# Minibinder variants against a RICIN domain-containing protein from Amycolatopsis

Target sequence: MTKRKLLAGAVGALALASTMFTAAPASAAPATAPKPVQPVGYYAFGSYYFNGTKCIDEDSDDSRGDGRKVWTYNCNGSYNQQWAIAPDGSIHSTNDGRCLSPSATGLGDPTPRLEGWGCNGRAEQQWVFYDDGTIRNRLLGTCIQFGLDQVNKKGVYTFVGQCNNLAPLQGWDAHYLHS

Starting binder: MKRITVTYPLPPLDEDPSPESSEKRQKFLASGLKAIPGYVAEKIESSEVDGQDYITITFKPED

Predicted structure:
């Protein structure tokens, strides 16, 4: 005759589930952490700080092989400002096929210069794009950034630095060009 | 002719790399590049085995 615990158990379980569901504030899952995205294809990378008027550029006047200078330069639509993003996260210059890398001789520096190097398939040449506009090095965990001391120049010194040191200096618009 | 090659396991990066884990890895690299008095790093290569990142440094005598 005491089967009423079946009702109490069922009601209690439903009430608890309903209470926890309705009591959970739907107040914004905080957009606290940026999330990775995976662009593939050909892109220009315009700086948000410069309102897209400066782009990541492999310096065509630099005659060096590996270690060719990469900087942030007035956007001009040329091949040295066009980059192929591969599925493995490598970023290839359409100018000479070199892979975007922090300076290979400067990997121990806190802010190594951005350069073009022969592609090697390794983590220092692989990048993760985030929905906050940062482009982060897979090996170092640092972000592509430019230096403020040259903002009035056509070309601005460009490097990787610690991401949460922030700045609007680490924000890039990955502008799709083609497949 | 007297090159020395050393391979180190790197300190891990966190899943969404925290600034702390990134800085720890960078400081480890900086120390490793100076680990052999009288030598300079000539070549630096990363590798990965079973989720563990390594760095291999080739040193040459300082001239």
């Amino acid at each position: 005759m005491t089967k009423r615990k079946l009702l109490a158990g069922a009601v209690g379980a439903l009430a608890l589930a309903s209470t926890m569901f309705t009591a959970a504030p739907a107040s914004a899952a905080p957009a606290t952490a940026p999330k990775p995205v995976q662009p593939v294809g050909y892109y220009a990378f315009g700086s948000y700080y410069f309102n897209g008027t400066k782009c990541i550029d492999e310096d065509s006047d630099d005659s060096r092989g590996d270690g060719r200078k990469v900087w942030t330069y007035n956007c001009n639509g040329s091949y040295n400002q066009q980059w192929a993003i591969a599925p493995d996260g490598s970023i290839h210059s359409t100018n000479d096929g070199r892979c975007l890398s922090p300076s290979a001789t400067g990997l121990g520096d806190p802010t190594p210069r951005l350069e073009g190097w022969g592609c090697n398939g390794r983590a220092e040449q692989q990048w993760v794009f985030y929905d906050d506009g940062t482009i982060r090095n897979r090996l170092l965990g640092t972000c592509i950034q430019f230096g403020l001391d040259q903002v009035n120049k056509k070309g601005v010194y460009t490097f990787v630095g610690q991401c949460n040191n922030l700045a609007p200096l680490q924000g890039w618009d990955a502008h799709y060009l083609h497949s | 002719m007297k090159r020395i090659t050393v391979t180190y396991p790197l300190p891990p990066l966190d899943e969404d790399p925290s600034p702390e884990s990134s800085e720890k890895r960078q400081k480890f690299l900086a120390s490793g590049l100076k680990a052999i008095p009288g030598y300079v790093a000539e070549k630096i290569e990363s590798s990965e085995v079973d989720g563990q990142d390594y760095i291999t440094i080739t040193f040459k005598p300082e001239d």

All structures and binding effects described here were predicted by computation, not measured.

## Helix 1, the preceding loop and strand 2

The first variant carried L29M and S46M. Binder Leu29, in helix 1, grazed target Leu107, Gly108 and Leu140, while Ser46, in strand 2, hydrogen-bonded to target Arg122 and Glu124 and lay against Leu139. Predicted binding was greatly diminished. No reliable pose emerged, perhaps because methionine cannot replace the serine hydroxyl.

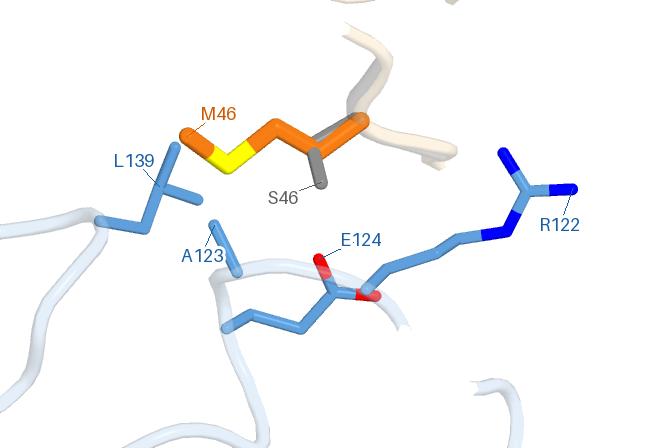
S46M by target Arg122, Glu124 and Leu139, with the variant overlaid on the earlier pose (old side chain gray, new orange, target blue). The close-ups each come from a single predicted structure, whose polar contacts are dashed; some don't hold up in repeat predictions, and the text doesn't count them.

E15P and P17M altered the loop, where Glu15 had no steady contact and Pro17 rested on target Gly141. Here the mutations raised predicted binding sharply, and the variant became the running best. Met17 spread across target Val128, Arg136, Arg138 and Gly141, and Pro15 brushed Tyr130. Binder Leu13 and Leu29 also settled onto target Gly141 and Leu107, respectively. Methionine's reach probably buried more surface, although proline may have helped by stiffening the loop.

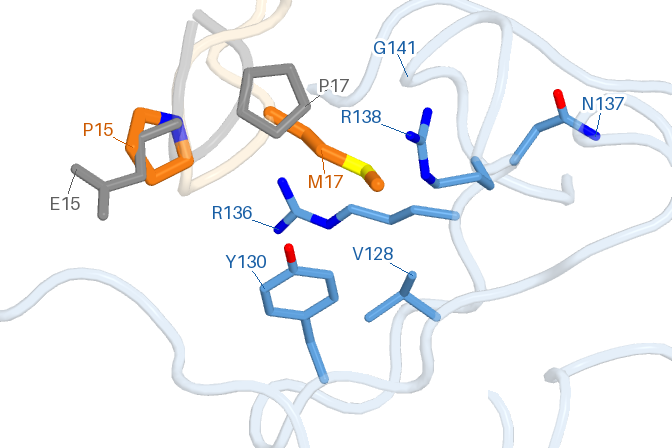
P17M and E15P with target Val128, Tyr130, Arg136, Arg138 and Gly141.

L29I and L33K changed helix 1, where Leu29 lay on target Leu107 and Leu33 skimmed Gly108. The modelled interaction gained strength over the running best, and both mutations were carried forward. Ile29 covered target Leu107 and Gly108, while Lys33 hydrogen-bonded to the Thr105 and Leu107 backbones and formed a salt bridge with Asp109. Binder Ser22, Gln26 and Ser46 added contacts, whereas Glu45 and Glu48 lost salt bridges to target Arg122 and Arg138. Lysine's positive charge plausibly suited this acidic, carbonyl-lined site, but neither mutation was tested alone.

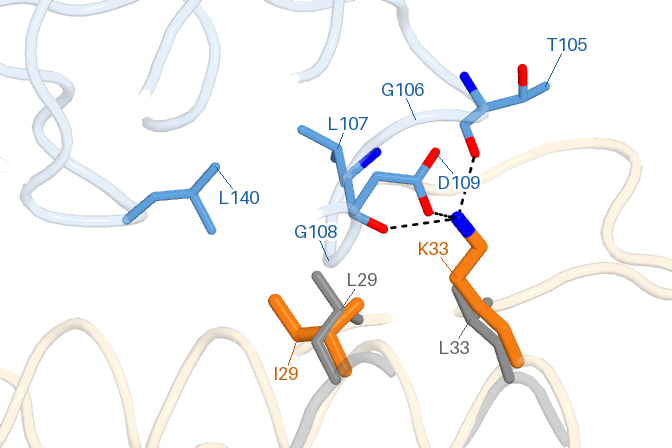
L29I and L33K beside target Thr105, Leu107, Gly108 and Asp109.

## The middle of helix 1 and its surroundings

D16P replaced a loop aspartate that grazed target Arg136, and Q26L replaced a helix glutamine that lay on target Gly108 and Asp109 and hydrogen-bonded to Gln162. Predicted engagement of the target waned steeply. The variant had no dependable pose; leucine lacks the hydrogen-bonding amide, and proline may have strained the loop.

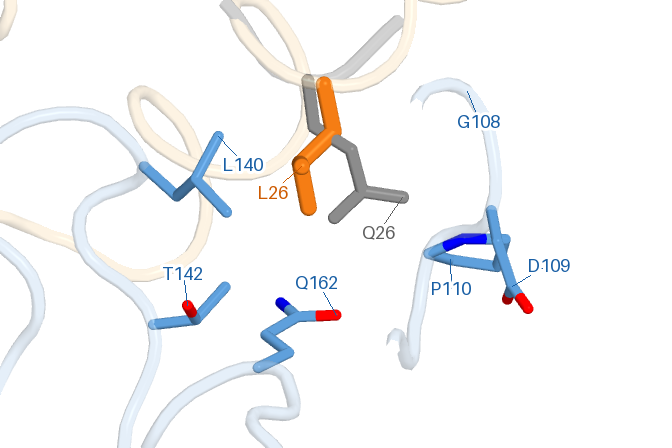
Q26L near target Gly108, Asp109 and Gln162.

Q26L was next paired with V40E, at a strand 2 position without steady target contact. Binding was expected to decrease relative to the running best. Leu26 packed against target Gly108 and Leu140 but lost the Gln162 hydrogen bond, and Glu40 made no lasting contact. This milder decline suggested that D16P had contributed to the preceding one.

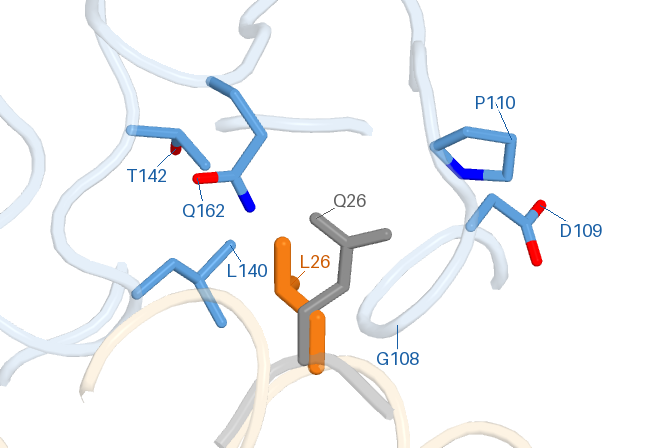
Q26L among target Gly108, Leu140 and Gln162.

R25L removed a helix arginine that hydrogen-bonded to the backbone of target Leu139, while I55S replaced a strand 3 isoleucine lightly touching target Leu107 and Leu139. Modelled binding was severely diminished. No credible pose remained. Leucine cannot make that side-chain bond, and serine may have loosened the binder's core.

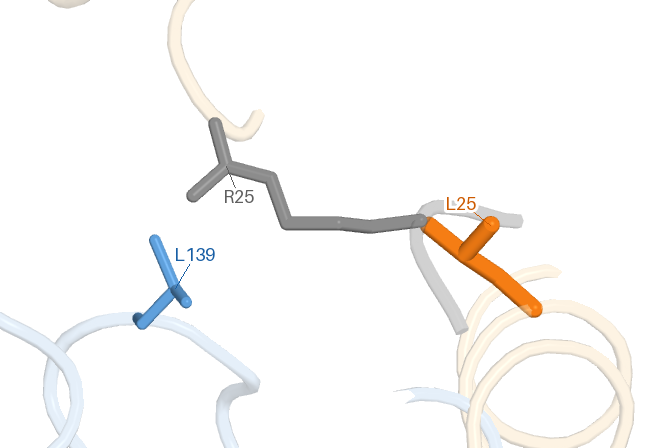
R25L by target Leu139, with the variant overlaid on the earlier pose.

L13Q and D53S changed loop Leu13, which rested on target Leu140 and Gly141, and strand 3 Asp53, which had no steady contact. Here the pair lowered predicted binding. Gln13 exchanged that packing for a hydrogen bond to the target Leu139 backbone, Ser53 remained unengaged, and binder Ser22 lost its bond to target Gln162. Nonpolar cover seemed to suit this patch better.

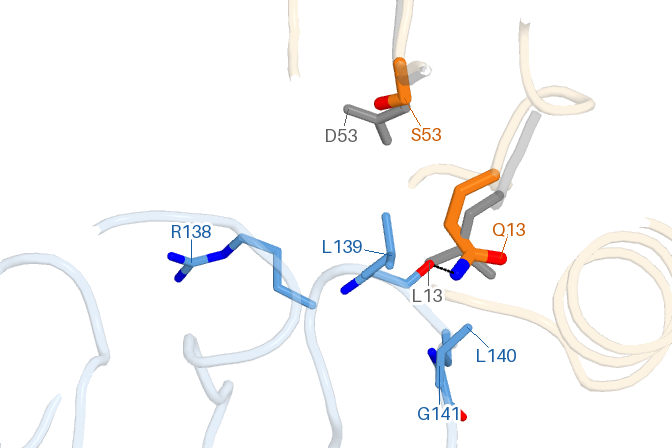
L13Q and D53S with target Leu139, Leu140 and Gly141.

L13Q was then combined with Q26F, replacing both the leucine on target Leu140 and the glutamine bonded to Gln162. The predicted interaction lost much of its strength against the running best. No pose could be assigned with confidence, possibly because a bulky ring at position 26 compounded the lost packing.

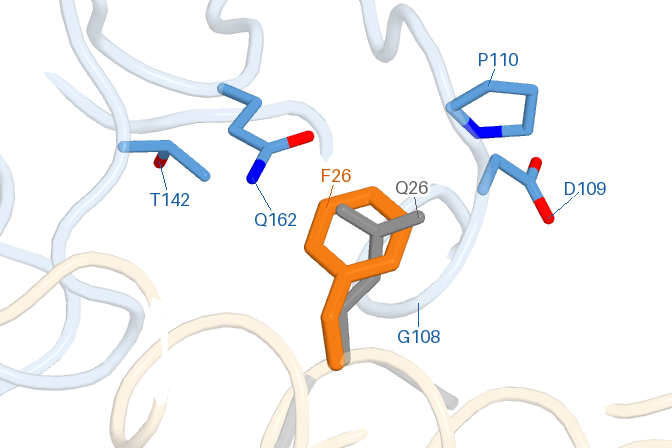
Q26F near target Gly108, Asp109 and Gln162.

E23Q changed a helix glutamate that brushed target Gln162, and D53E lengthened the unengaged aspartate. Predicted engagement persisted essentially unchanged, and neither mutation was kept. Gln23 still brushed target Gln162, while Glu53 just reached Ala123, Arg138 and Leu139. Both positions appeared peripheral enough to accept conservative changes.

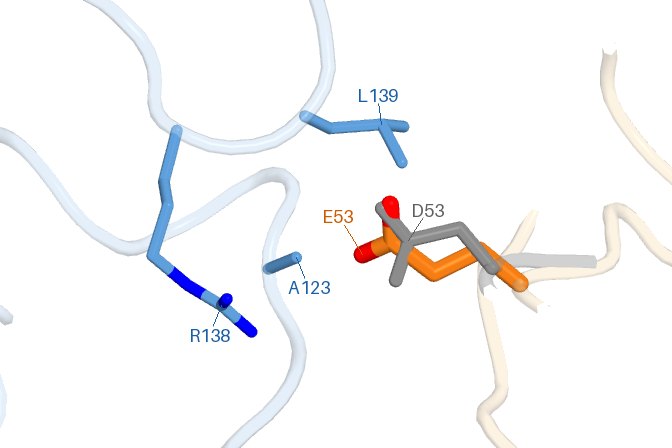
D53E beside target Ala123, Arg138 and Leu139.

## The start of helix 1 and the strand 2 edge

P19E and S46H came next. Binder Pro19, early in helix 1, skimmed target Gln162 and Cys163; Ser46 now hydrogen-bonded to target Arg122, Ala123 and Glu124 and lay against Leu139. Binding was expected to fall far below that of the running best. His46 packed on target Ala123 and Leu139 but made none of serine's hydrogen bonds, suggesting too little room for a ring. Glu19 bonded to target Asn164 and binder Glu45 regained its salt bridge, apparently without compensating.

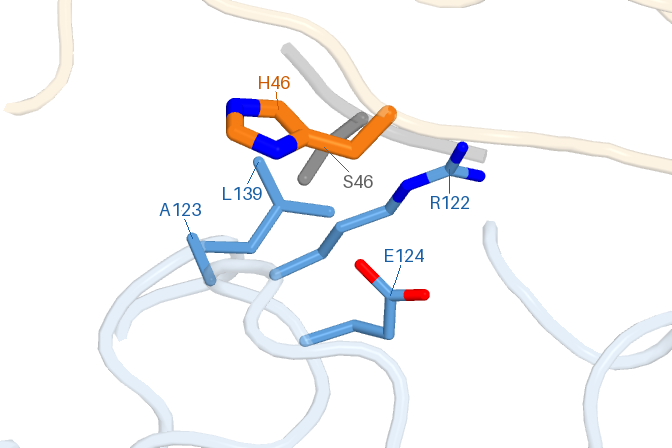
S46H with target Arg122, Ala123, Glu124 and Leu139.

S22M and E23T replaced helix Ser22, which sat on target Gly141 and hydrogen-bonded to Gln162 and the Leu140 backbone, and its lightly engaged neighbor Glu23. Predicted binding was greatly diminished. The pose shifted: Met22 lay on target Val128, Arg136 and Gly141, and Thr23 had no steady contact. Binder Leu13 left target Leu140 and Gly141, and Met17 left Arg136, both finding other partners. Methionine was probably too large for serine's site.

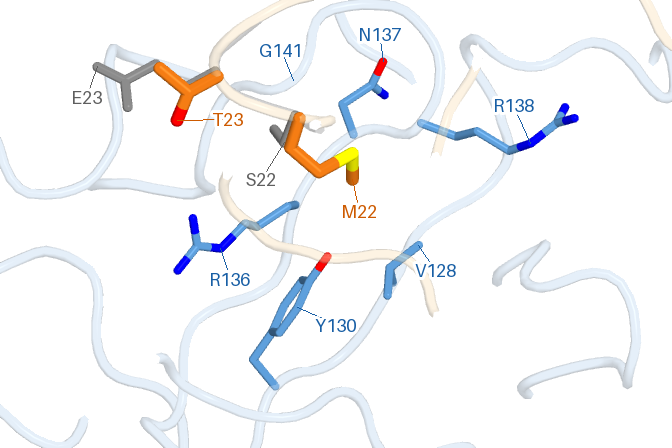
S22M and E23T near target Val128, Arg136 and Gly141, with the old binder overlaid on the new pose.

E23S and E45D shortened two glutamates, which grazed target Gln162 and, from strand 2, Arg122 and Glu124, respectively. Here the mutations lowered modelled binding. Ser23 and Asp45 kept faint contacts, and binder Asp53 gained packing on target Leu139, but Ser22, Gln26 and Ser46 each lost a contact. The mutated residues' own contacts did not explain the decline.

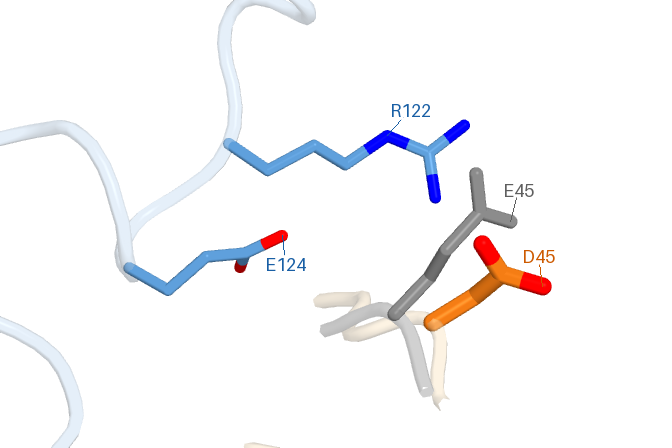
E45D beside target Arg122 and Glu124.

## The loop, helix 1 and the sheet

L10V and M17L altered loop Leu10, which brushed target Leu139, and Met17, which now spanned target Val128, Tyr130, Arg136, Arg138 and Gly141. The computed interaction lost strength against the running best. Val10 made no steady contact, and Leu17 retained only target Val128 and Tyr130, suggesting that branched leucine lacked methionine's reach. Binder Ile29 lost target Leu107, although Ile44 gained a backbone bond to Ala104.

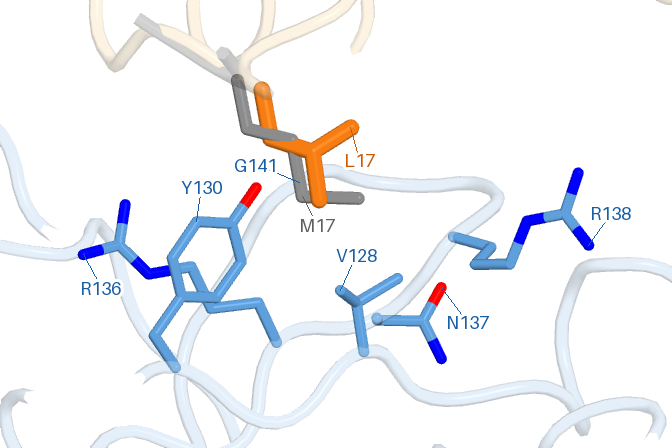
M17L with target Val128, Tyr130, Arg136, Arg138 and Gly141.

Q26Y and I55W placed aromatic rings at the glutamine bonded to target Gln162 and the isoleucine grazing Leu107 and Leu139. Predicted engagement waned markedly. Tyr26 moved onto target Pro110 and Thr142, and Trp55 covered Leu107, Leu139 and Leu140. However, both binder hydrogen bonds to target Gln162 disappeared, as did Ile29's packing on target Leu107, so the added bulk probably disturbed the fit.

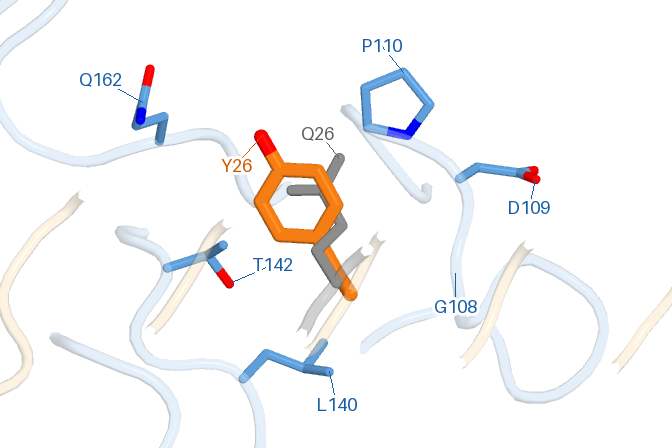
Q26Y near target Pro110, Thr142 and Gln162.

S22F and S46F replaced the serines hydrogen-bonded to target Leu140 and Gln162 and to the Arg122–Glu124 loop, respectively. Binding was expected to drop steeply relative to the running best. No trustworthy pose was found, consistent with both sites needing small polar residues.

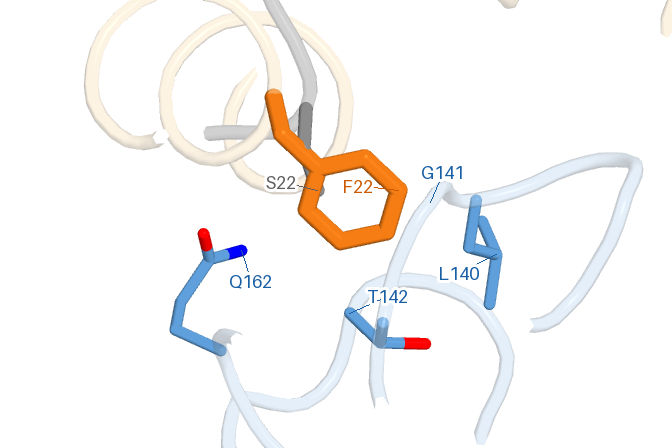
S22F by target Leu140, Gly141 and Gln162, with the variant overlaid on the earlier pose.

R25L, at the arginine bonded to the target Leu139 backbone, was next combined with D53N at the unengaged aspartate. Predicted binding was strongly diminished. Leu25 merely grazed target Leu139, and Asn53 stayed unengaged. Binder Leu13 and Met17 lost packing, although Glu45 recovered its salt bridge. The arginine's bond may have held the neighboring loop against the target.

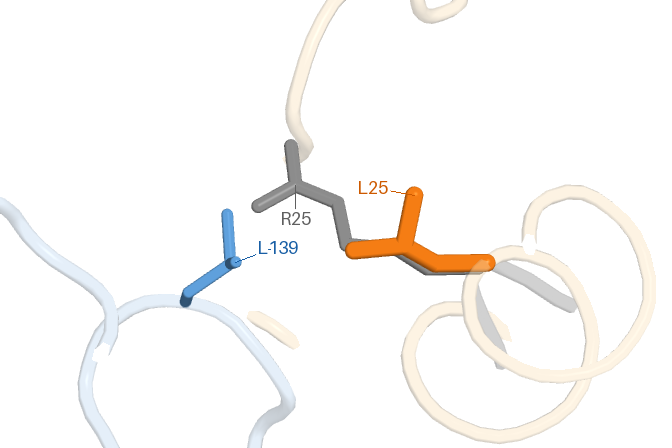
R25L beside target Leu139.

R25N changed the same arginine, while I44V trimmed a strand 2 isoleucine resting on target Thr105 and Leu107. Here the pair lowered predicted binding drastically. Asn25, though polar, seemed too short to bond to the target Leu139 backbone. Val44 kept target Leu107, lost Thr105 and made a backbone hydrogen bond with Ala104.

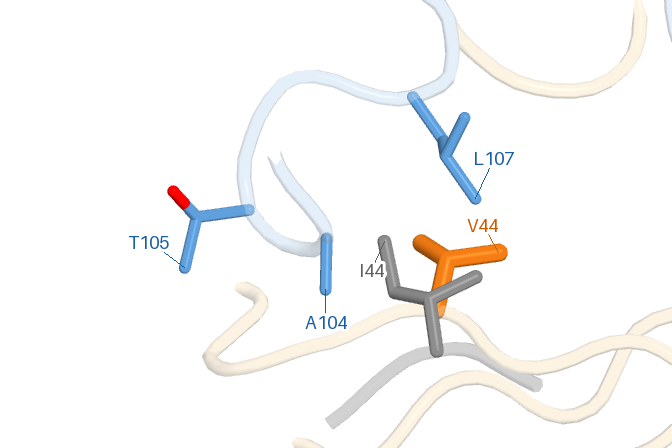
I44V with target Ala104, Thr105 and Leu107.

## The whole interface

The best design overall carried E15P, P17M, L29I and L33K. It had a confidently modelled interface and was predicted to bind far better than the starting binder.

Final binder: MKRITVTYPLPPLDPDMSPESSEKRQKFIASGKKAIPGYVAEKIESSEVDGQDYITITFKPED

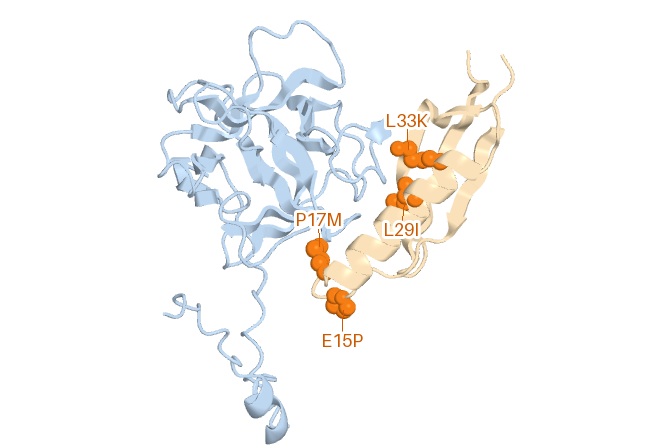
The final complex, with the target pale blue, the binder pale orange and side chains differing from the start as orange spheres.

Because mutations came in pairs, single-position preferences remain inferences. The predictions favor a long, flexible, nonpolar side chain at binder position 17, spanning target Val128, Tyr130 and Arg136, with leucine at 13 over target Leu140 and Gly141 and isoleucines at 29 and 44 against target Leu107. They also favor lysine at 33 facing target Asp109, arginine at 25 reaching the target Leu139 backbone, and glutamine at 26 bonded to target Gln162. Small hydrogen-bonding serines suit position 22, against target Leu140 and Gln162, and position 46, along the target's Arg122–Glu124 loop. The changes to avoid are bulk at 22 or 46, leucine or aromatic rings at 26, and shorter side chains at 25, all of which accompanied weaker predicted binding even when new contacts appeared.